Minibinder design against Bacteriocin-protection, YdeI or OmpD-Associated

The starting design was an 89-residue minibinder that laid its strands and loops across the target, a Bacteriocin-protection, YdeI or OmpD-Associated protein (possibly one domain of it). All structures and binding effects here were computational predictions, with no experimental measurement behind them.

Target sequence: MTELGLHTVLWGSGPAAAIVLSDEQVESLGAGKAFPVSVTIGGRTARLRVARMGGKNLIGFSKAVRAELGVEIDQEVDAVIAVDTAERTVEEPPALAEALDADPALRGAFDALSYTARKEHARTVAEAKQEATRERRLARIIESLRG

Starting design: SDEIYADKVKAEVLEKKEDTVTVELTDGDYITKVTLEKEPNNSPNSYAGFFYLKVDGEYYFSNGLFDIDPKGKVYLELDAEKLEKKDLQ

Folding the sequences together gives this model.
């Protein structure tokens, strides 16, 4: 609990770039088969995810992540991998925050949603270019929260 | 890089097991079926995996977090990388 250091080669196959973990390495982290991780290479840290593909355990490295960490496919890396238990927060647009803060039951219901659901609701309100569209989207969110 | 959101992807739960879910992602004639692993550290309804998808005529390889609410609605957080046609089979 819950950190793994390893020396490995950044694996590439077609569009995929990843650190590959054995089943034993994933088990040593103790967080199941898919879970968020902090990965540190060369003093730089990214928040990534362990997930399965084709029977392999992978931590995916998109082009943006590879640029951020200064790594390339086929490069030897020394990585420190830790289970990421930090709570993820969502930046709430003003219209959403005001509606939720005005009604403790709505605030409670919204805060009980998963991070992904909260983030998607916030995005749809934030992206509305017209007030009428924003009002409709907000109303649908509120209706869904009241059930 | 283009962001891909739940309202851009048709997603349907085909099968839900104790520790996995199988989801079908559809854009016109392009169909992707992926089995995702439960990611309980995010929420009890969260799943993660790697997959290909098509959105608005463009092809992507992505990893992602799927959240499936009790009513079956799918929410997505994707880290997608656009593919060029030479990268497709």
């Amino acid at each position: 609990m819950t950190e793994l250091g390893l020396h490995t080669v950044l694996w590439g196959s077609g569009p995929a770039a990843a650190i590959v973990l054995s089943d034993e390495q994933v088990e040593s982290l103790g967080a199941g088969k898919a879970f968020p991780v902090s990965v540190t290479i060369g003093g730089r840290t990214a928040r990534l995810r362990v997930a399965r593909m084709g029977g392999k355990n992978l931590i995916g490295f998109s082009k943006a992540v590879r640029a951020e960490l200064g790594v390339e496919i086929d490069q030897e890396v020394d990585a420190v991998i830790a289970v990421d238990t930090a709570e993820r927060t969502v930046e709430e647009p003003p219209a959403l925050a005001e509606a939720l803060d005005a009604d403790p039951a709505l605030r409670g219901a919204f805060d009980a949603l998963s991070y992904t659901a909260r983030k998607e609701h916030a995005r749809t309100v934030a992206e509305a270019k017209q007030e009428a569209t924003r009002e409709r989207r907000l109303a649908r969110i509120i209706e869904s929260l009241r059930g | 890089s283009d962001e891909i959101y739940a309202d851009k992807v048709k997603a349907e739960v085909l099968e839900k097991k104790e520790d996995t879910v199988t989801v079908e992602l559809t854009d016109g004639d392009y169909i992707t079926k992926v089995t995702l692993e439960k990611e309980p550290n995010n929420s009890p309804n969260s799943y993660a995996g790697f997959f290909y998808l098509k959105v608005d005529g463009e092809y992507y390889f992505s990893n992602g977090l799927f959240d499936i609410d009790p009513k079956g609605k799918v929410y997505l957080e994707l880290d997608a990388e656009k593919l060029e046609k030479k990268d497709l089979q």

Binder F50 and F61 rested on a nonpolar patch around target M53, while binder Y75 lay against the helix bearing target T116 and E120. Binder E37, E39, E77 and E81 formed salt bridges with the target's arginines and lysines. This design was the first baseline, and each round mutated the baseline of the moment.

Round 1 tried F50M/K54P, and predicted affinity decreased. In the binder's fifth strand, M50 kept the ring's contacts with target A51, M53 and L58 but lost G60. Position 54 had no steady target contact either way, though proline may have disturbed the strand.

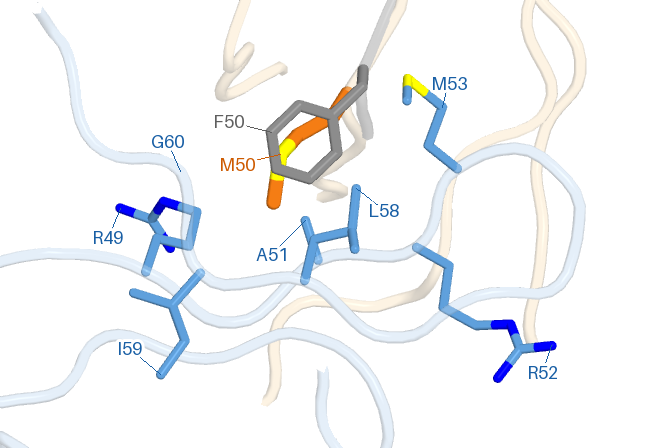
F50M near target A51, M53, L58 and G60, with the old side chain gray, the new one orange and target residues blue. These views use one predicted model apiece and draw its polar contacts as dashes; the text goes by what most predictions agree on, which may be fewer bonds.

Round 2 introduced P40L/N41Q/Y75I, which outperformed the start in silico and became the baseline. In the seventh strand, the smaller I75 still lay against target T116, A117 and E120, giving up H121. Loop residue Q41 only grazed target P36, where asparagine had packed, and L40 made no lasting contact. Binder E39 gained a salt bridge to target R88, and binder N42 a hydrogen bond to target T116. No one mutation could be credited.

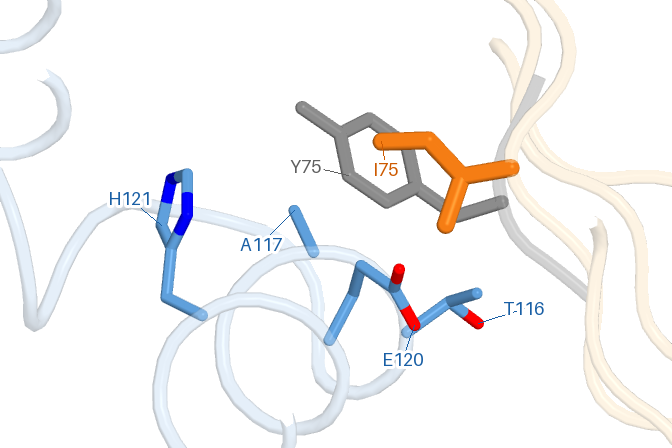
Y75I beside target T116, A117, E120 and H121.

With Y5Q/E39R/D87N in round 3, predicted affinity fell sharply, and no reliable complex emerged. Binder Y5 had leaned on target R123, E39 had paired with target R49 and R88, and D87 with target K63. Placing arginine among arginines plausibly turned attraction into repulsion.

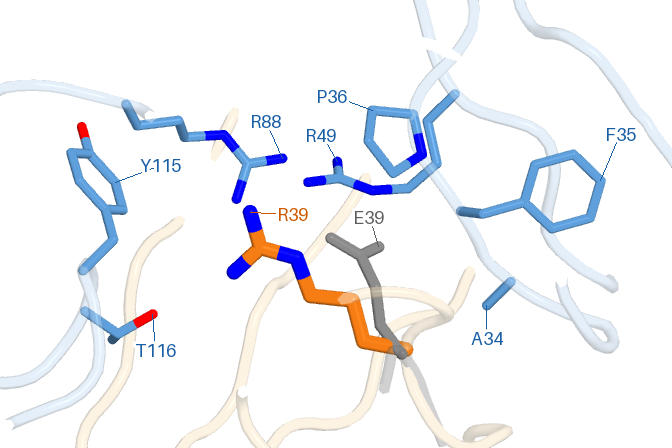
E39R laid onto the earlier pose, near target P36, R49 and R88.

Round 4, Q41E/A48R/E77K, also underperformed badly in silico, leaving the binding mode uncertain. Binder A48 had sat just beside target R49, and binder E77 had bridged to target K119. Both sites thus received a positive charge next to another, a likely liability.

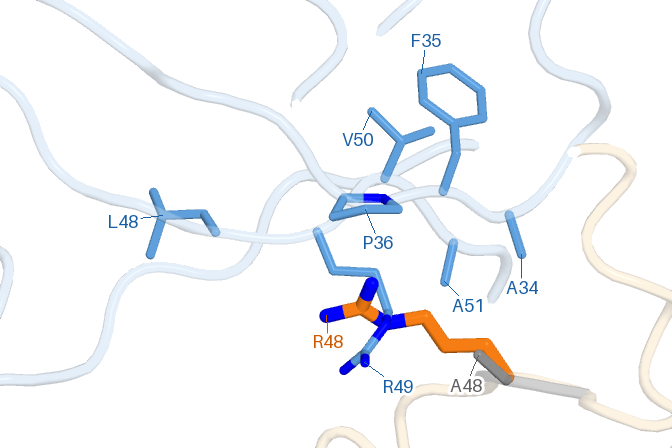
A48R superposed on the earlier pose, near target A34, R49 and A51.

Y5E/N42M/D87I followed in round 5 and brought a large decrease in predicted affinity, with no trustworthy placement. These loop mutations removed the ring against target R123, the amide bonded to target T116 and the acid paired with target K63.

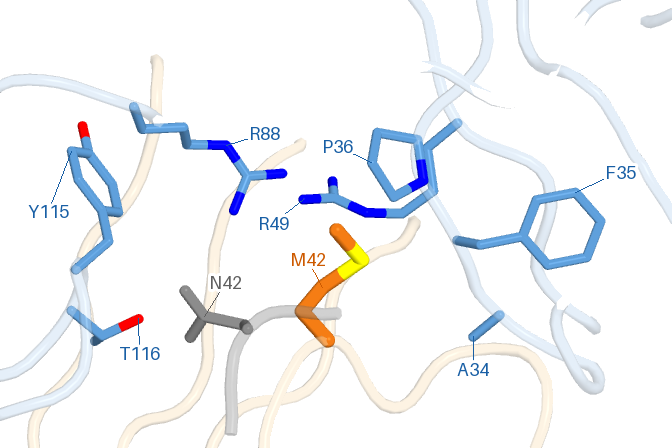
N42M overlaid on the earlier pose, near target R88, Y115 and T116.

In round 6, L65A/E77F/E81R fell far below the baseline in silico. Shortening binder L65 removed its packing against target Y115. F77 could replace neither glutamate's hydrogen bond to that tyrosine nor its salt bridge to target K119. R81 still touched target S62 but lost K63.

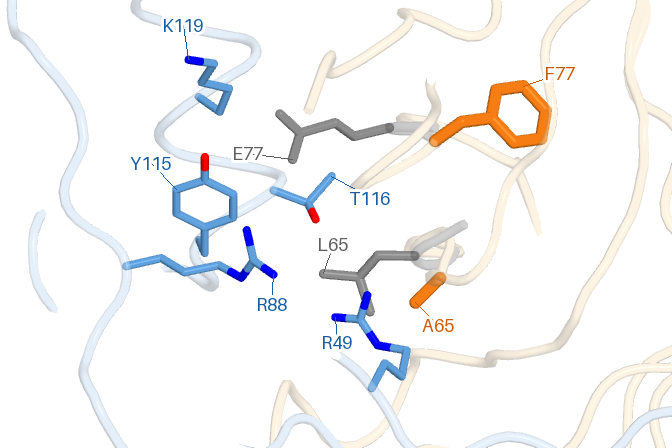
E77F and L65A near target R49, Y115 and K119.

Round 7 combined D67Y/E81R/D87V, and predicted affinity dropped. Y67 traded aspartate's hydrogen bonds to target S114 and T116 for packing on S114 and A117. R81 moved its hydrogen bond from the backbone of target K63 to that of target F61, and V87 lost the salt bridge to K63. The new contacts apparently did not repay the polar ones.

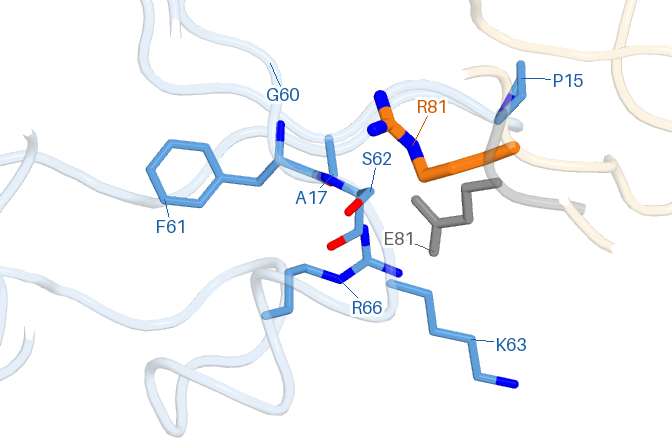
E81R beside target F61, S62 and K63.

The pair Y5W/D87G underperformed in silico in round 8. W5 lay against target R123 as tyrosine had, whereas G87 abandoned target P15 and K63. Binder E39 also lost its bridge to target R49. The missing aspartate seemed the likelier cause, although it was not tested alone.

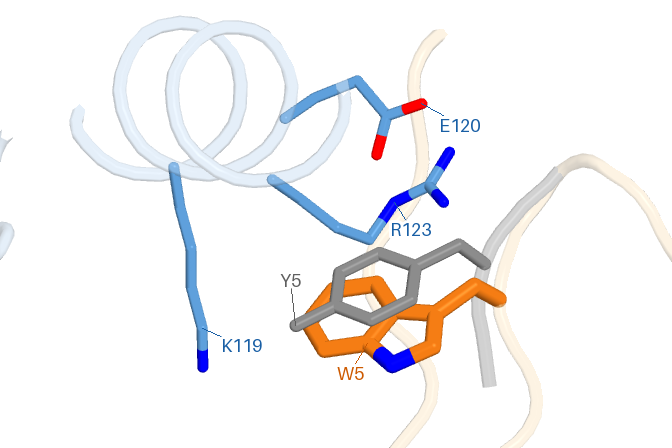
Y5W near target K119, E120 and R123.

Round 9 made F50I/S62A, which increased predicted affinity and was carried forward. I50 gave up target I59 and G60 but kept A51, M53, L58 and a backbone-to-backbone hydrogen bond with R52. Binder F61 gained contact with target W11. Isoleucine suits strands and may have fitted this patch economically. Binder position 62 had no steady target contact, so any contribution from it was probably indirect.

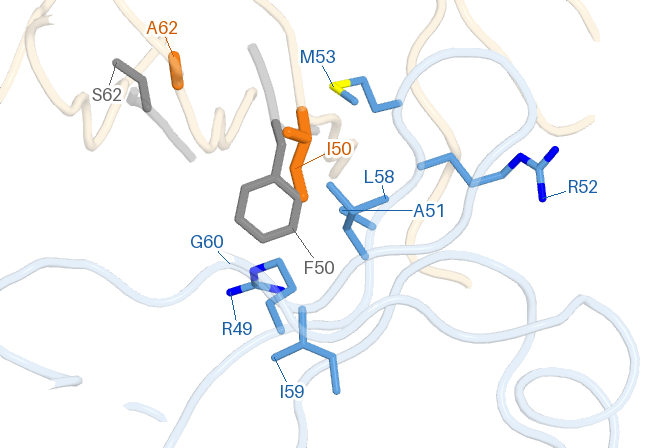
F50I and S62A, with target A51, R52, M53 and L58.

With E3D/E37N/N42E in round 10, the design outperformed the baseline in silico and replaced it. E42 hydrogen-bonded to the backbone of target Y115, where N42 by then had no steady partner. D3 lost a faint touch on target K119. N37, in the fourth strand, stayed against target K33 and R52 without the salt bridge to R52, which therefore appeared dispensable.

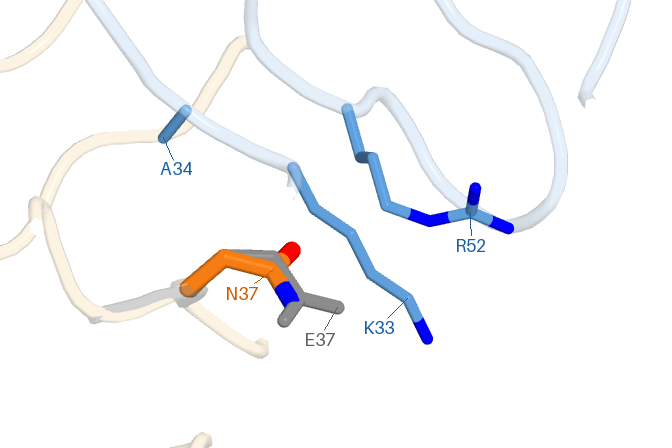
E37N beside target K33, A34 and R52.

Round 11 tested I50M/N63P/L76I; predicted affinity decreased steeply, and the complex could not be modelled with confidence. Binder I50 had been central to the nonpolar patch, while N63 and L76 only brushed target G60 and E120, respectively. Proline lacks a backbone NH and may have disrupted the sixth strand.

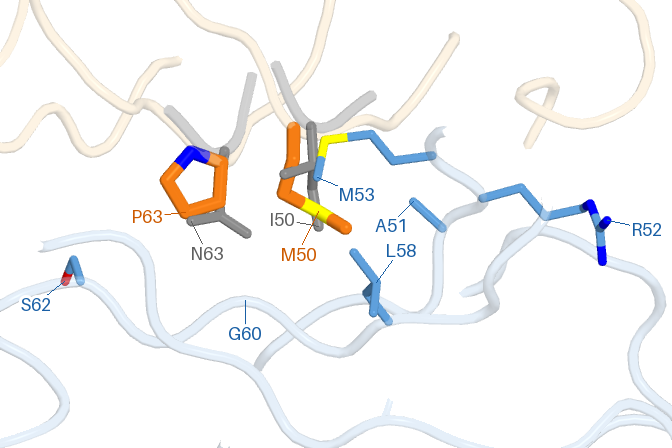
I50M and N63P set onto the earlier pose, near target M53, L58 and G60.

N37Q/Q41M/K82V left predicted affinity essentially unchanged in round 12 and was not kept. Q37 preserved the contacts with target K33 and R52, and V82, like lysine, hardly reached target P15. M41 settled against target A31, V83 and T85, perhaps offsetting the loss of binder E42's hydrogen bond.

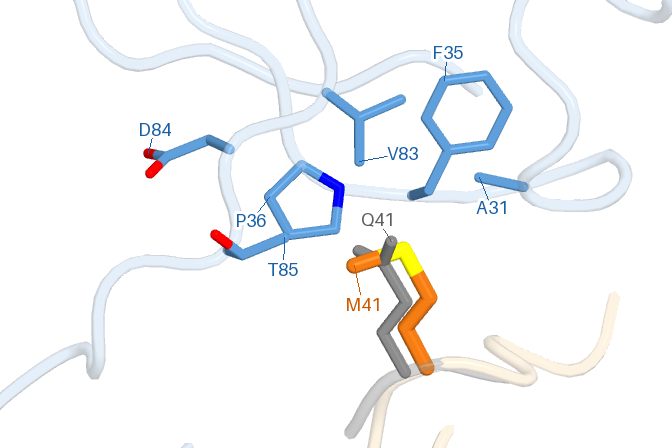
Q41M near target A31, V83 and T85.

In round 13, N37E/L40P/I50S underperformed by a wide margin in silico. E37 regained its salt bridge to target R52, and P40 made no stable contact. S50 kept the backbone hydrogen bond but lost all packing on target A51, M53 and L58. Since the other two mutations restored starting residues, the small polar serine was the main suspect.

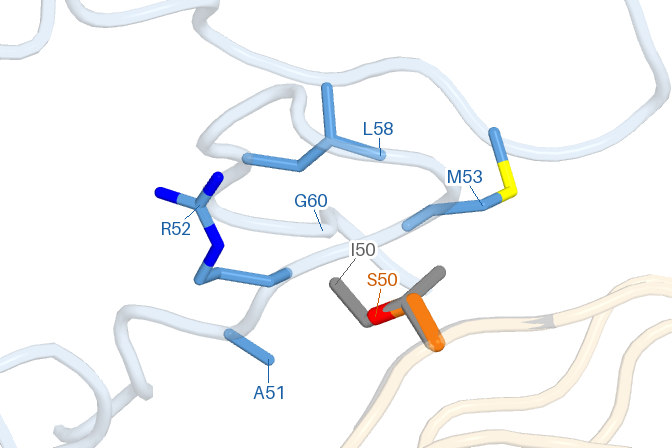
I50S facing target A51, R52, M53 and L58.

Round 14 brought Y5Q/F66H/K82V and a large drop in predicted affinity, with no dependable pose. Y5Q again removed the ring from target R123. Binder F66 had scarcely touched target T116, so histidine may instead have unsettled the binder's fold. K82V had already appeared in round 12 without an overall loss.

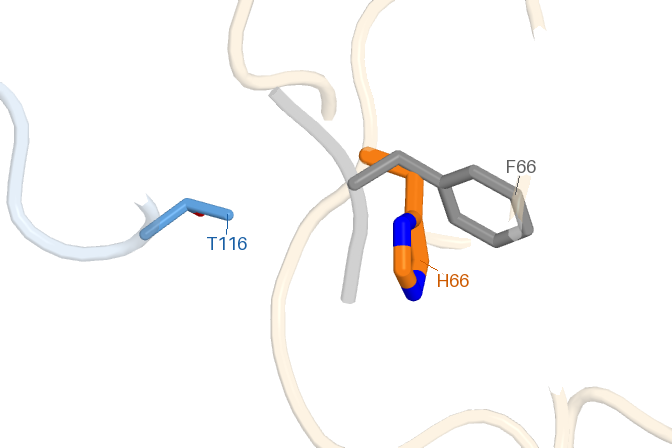
F66H placed on the earlier pose, near target T116.

I50F/F61W roughly matched the baseline in silico in round 15 and was set aside. F50 reached target G60 again. W61 kept target A16 and M53 while exchanging W11 and L58 for P15, A17 and G60, and binder D87 lost its hold on target S13. The patch seemed to accept larger rings without rewarding them.

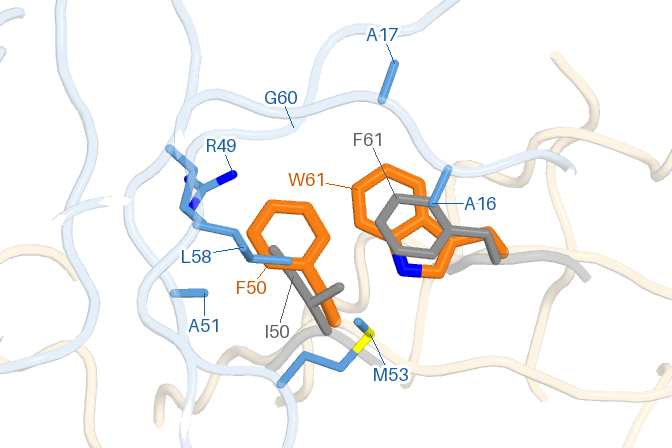
F61W and I50F near target A16, A17, M53 and G60.

Predicted affinity plunged with F51Y/F66Y in round 16. Y51 only grazed target M53, as phenylalanine had, and Y66 made no steady contact. Elsewhere, binder F61 lost target L58, and binder D87 lost target S13. The mutated residues' own contacts did not explain the drop; the added hydroxyls may have disturbed the binder's internal packing.

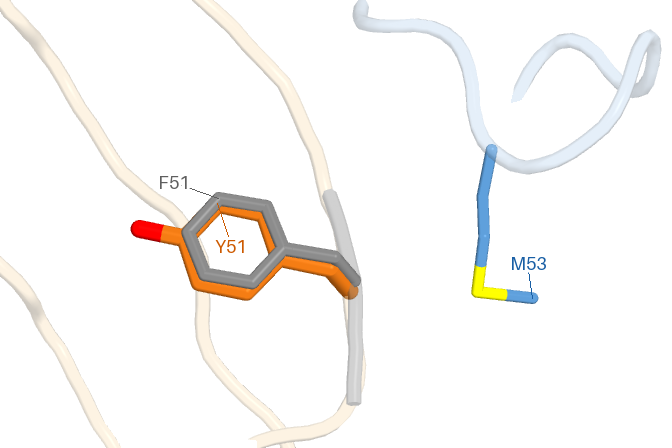
F51Y near target M53.

Round 17 paired K38N/E77K, which heavily underperformed in silico and yielded no convincing complex. Binder K38 had only skimmed target A34. E77K, as in round 4, replaced the salt bridge partner of target K119 with a like charge, the more probable cause.

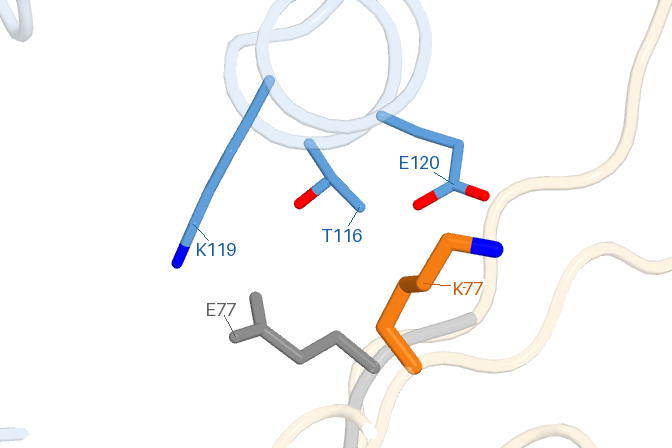
E77K mapped onto the earlier pose, near target T116, K119 and E120.

Round 18 applied F66W/L83Y/D87L, and predicted affinity decreased greatly. W66 had no lasting target contact, and Y83 kept target P15 but lost A16. L87 lost the packing on target S13 and G14 and the backbone hydrogen bond to S13. Binder F61 also let go of target W11 and L58.

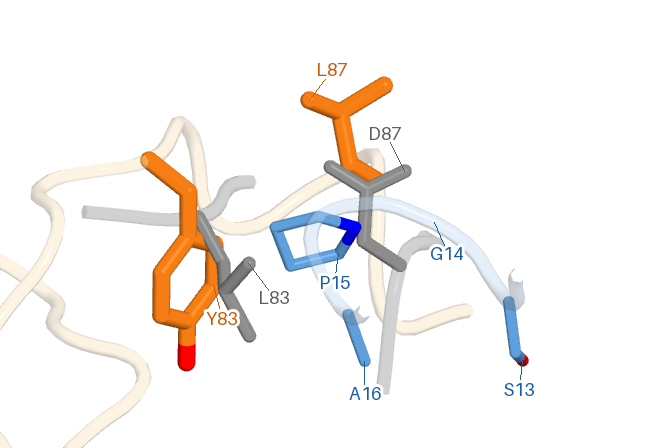
D87L and L83Y near target S13, G14, P15 and A16.

The round 10 design was the best overall, carrying E3D/E37N/P40L/N41Q/N42E/F50I/S62A/Y75I. It far outperformed the start in silico, with a confidently predicted interface.

Final design: SDDIYADKVKAEVLEKKEDTVTVELTDGDYITKVTLNKELQESPNSYAGIFYLKVDGEYYFANGLFDIDPKGKVILELDAEKLEKKDLQ

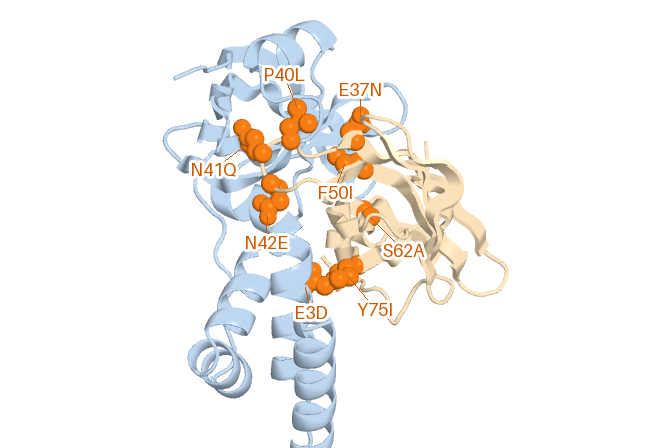
The final complex, with the target pale blue, the binder pale orange and side chains that differ from the start as orange spheres.

The predictions favored a nonpolar center: isoleucine or phenylalanine at binder position 50 against target A51, M53 and L58, an aromatic ring at 61 over target A16 and M53, and leucine at 83 on target P15 and A16. Along the target's helix, they favored binder Y5 against R123, L65 against Y115, and I75 against A117 and E120.

Around that center, the preferred binder residues were acidic: E39 for target R49, E77 for target K119, E42 and E81 for the backbones of target Y115 and K63, D67 for target S114, and D87 by target S13. Because mutations always came in groups, these assignments remained inferences. The models argued against positive charges facing the target's basic residues, serine or methionine at binder position 50, prolines within strands, and replacing Y5, D87 or the barely contacting F66.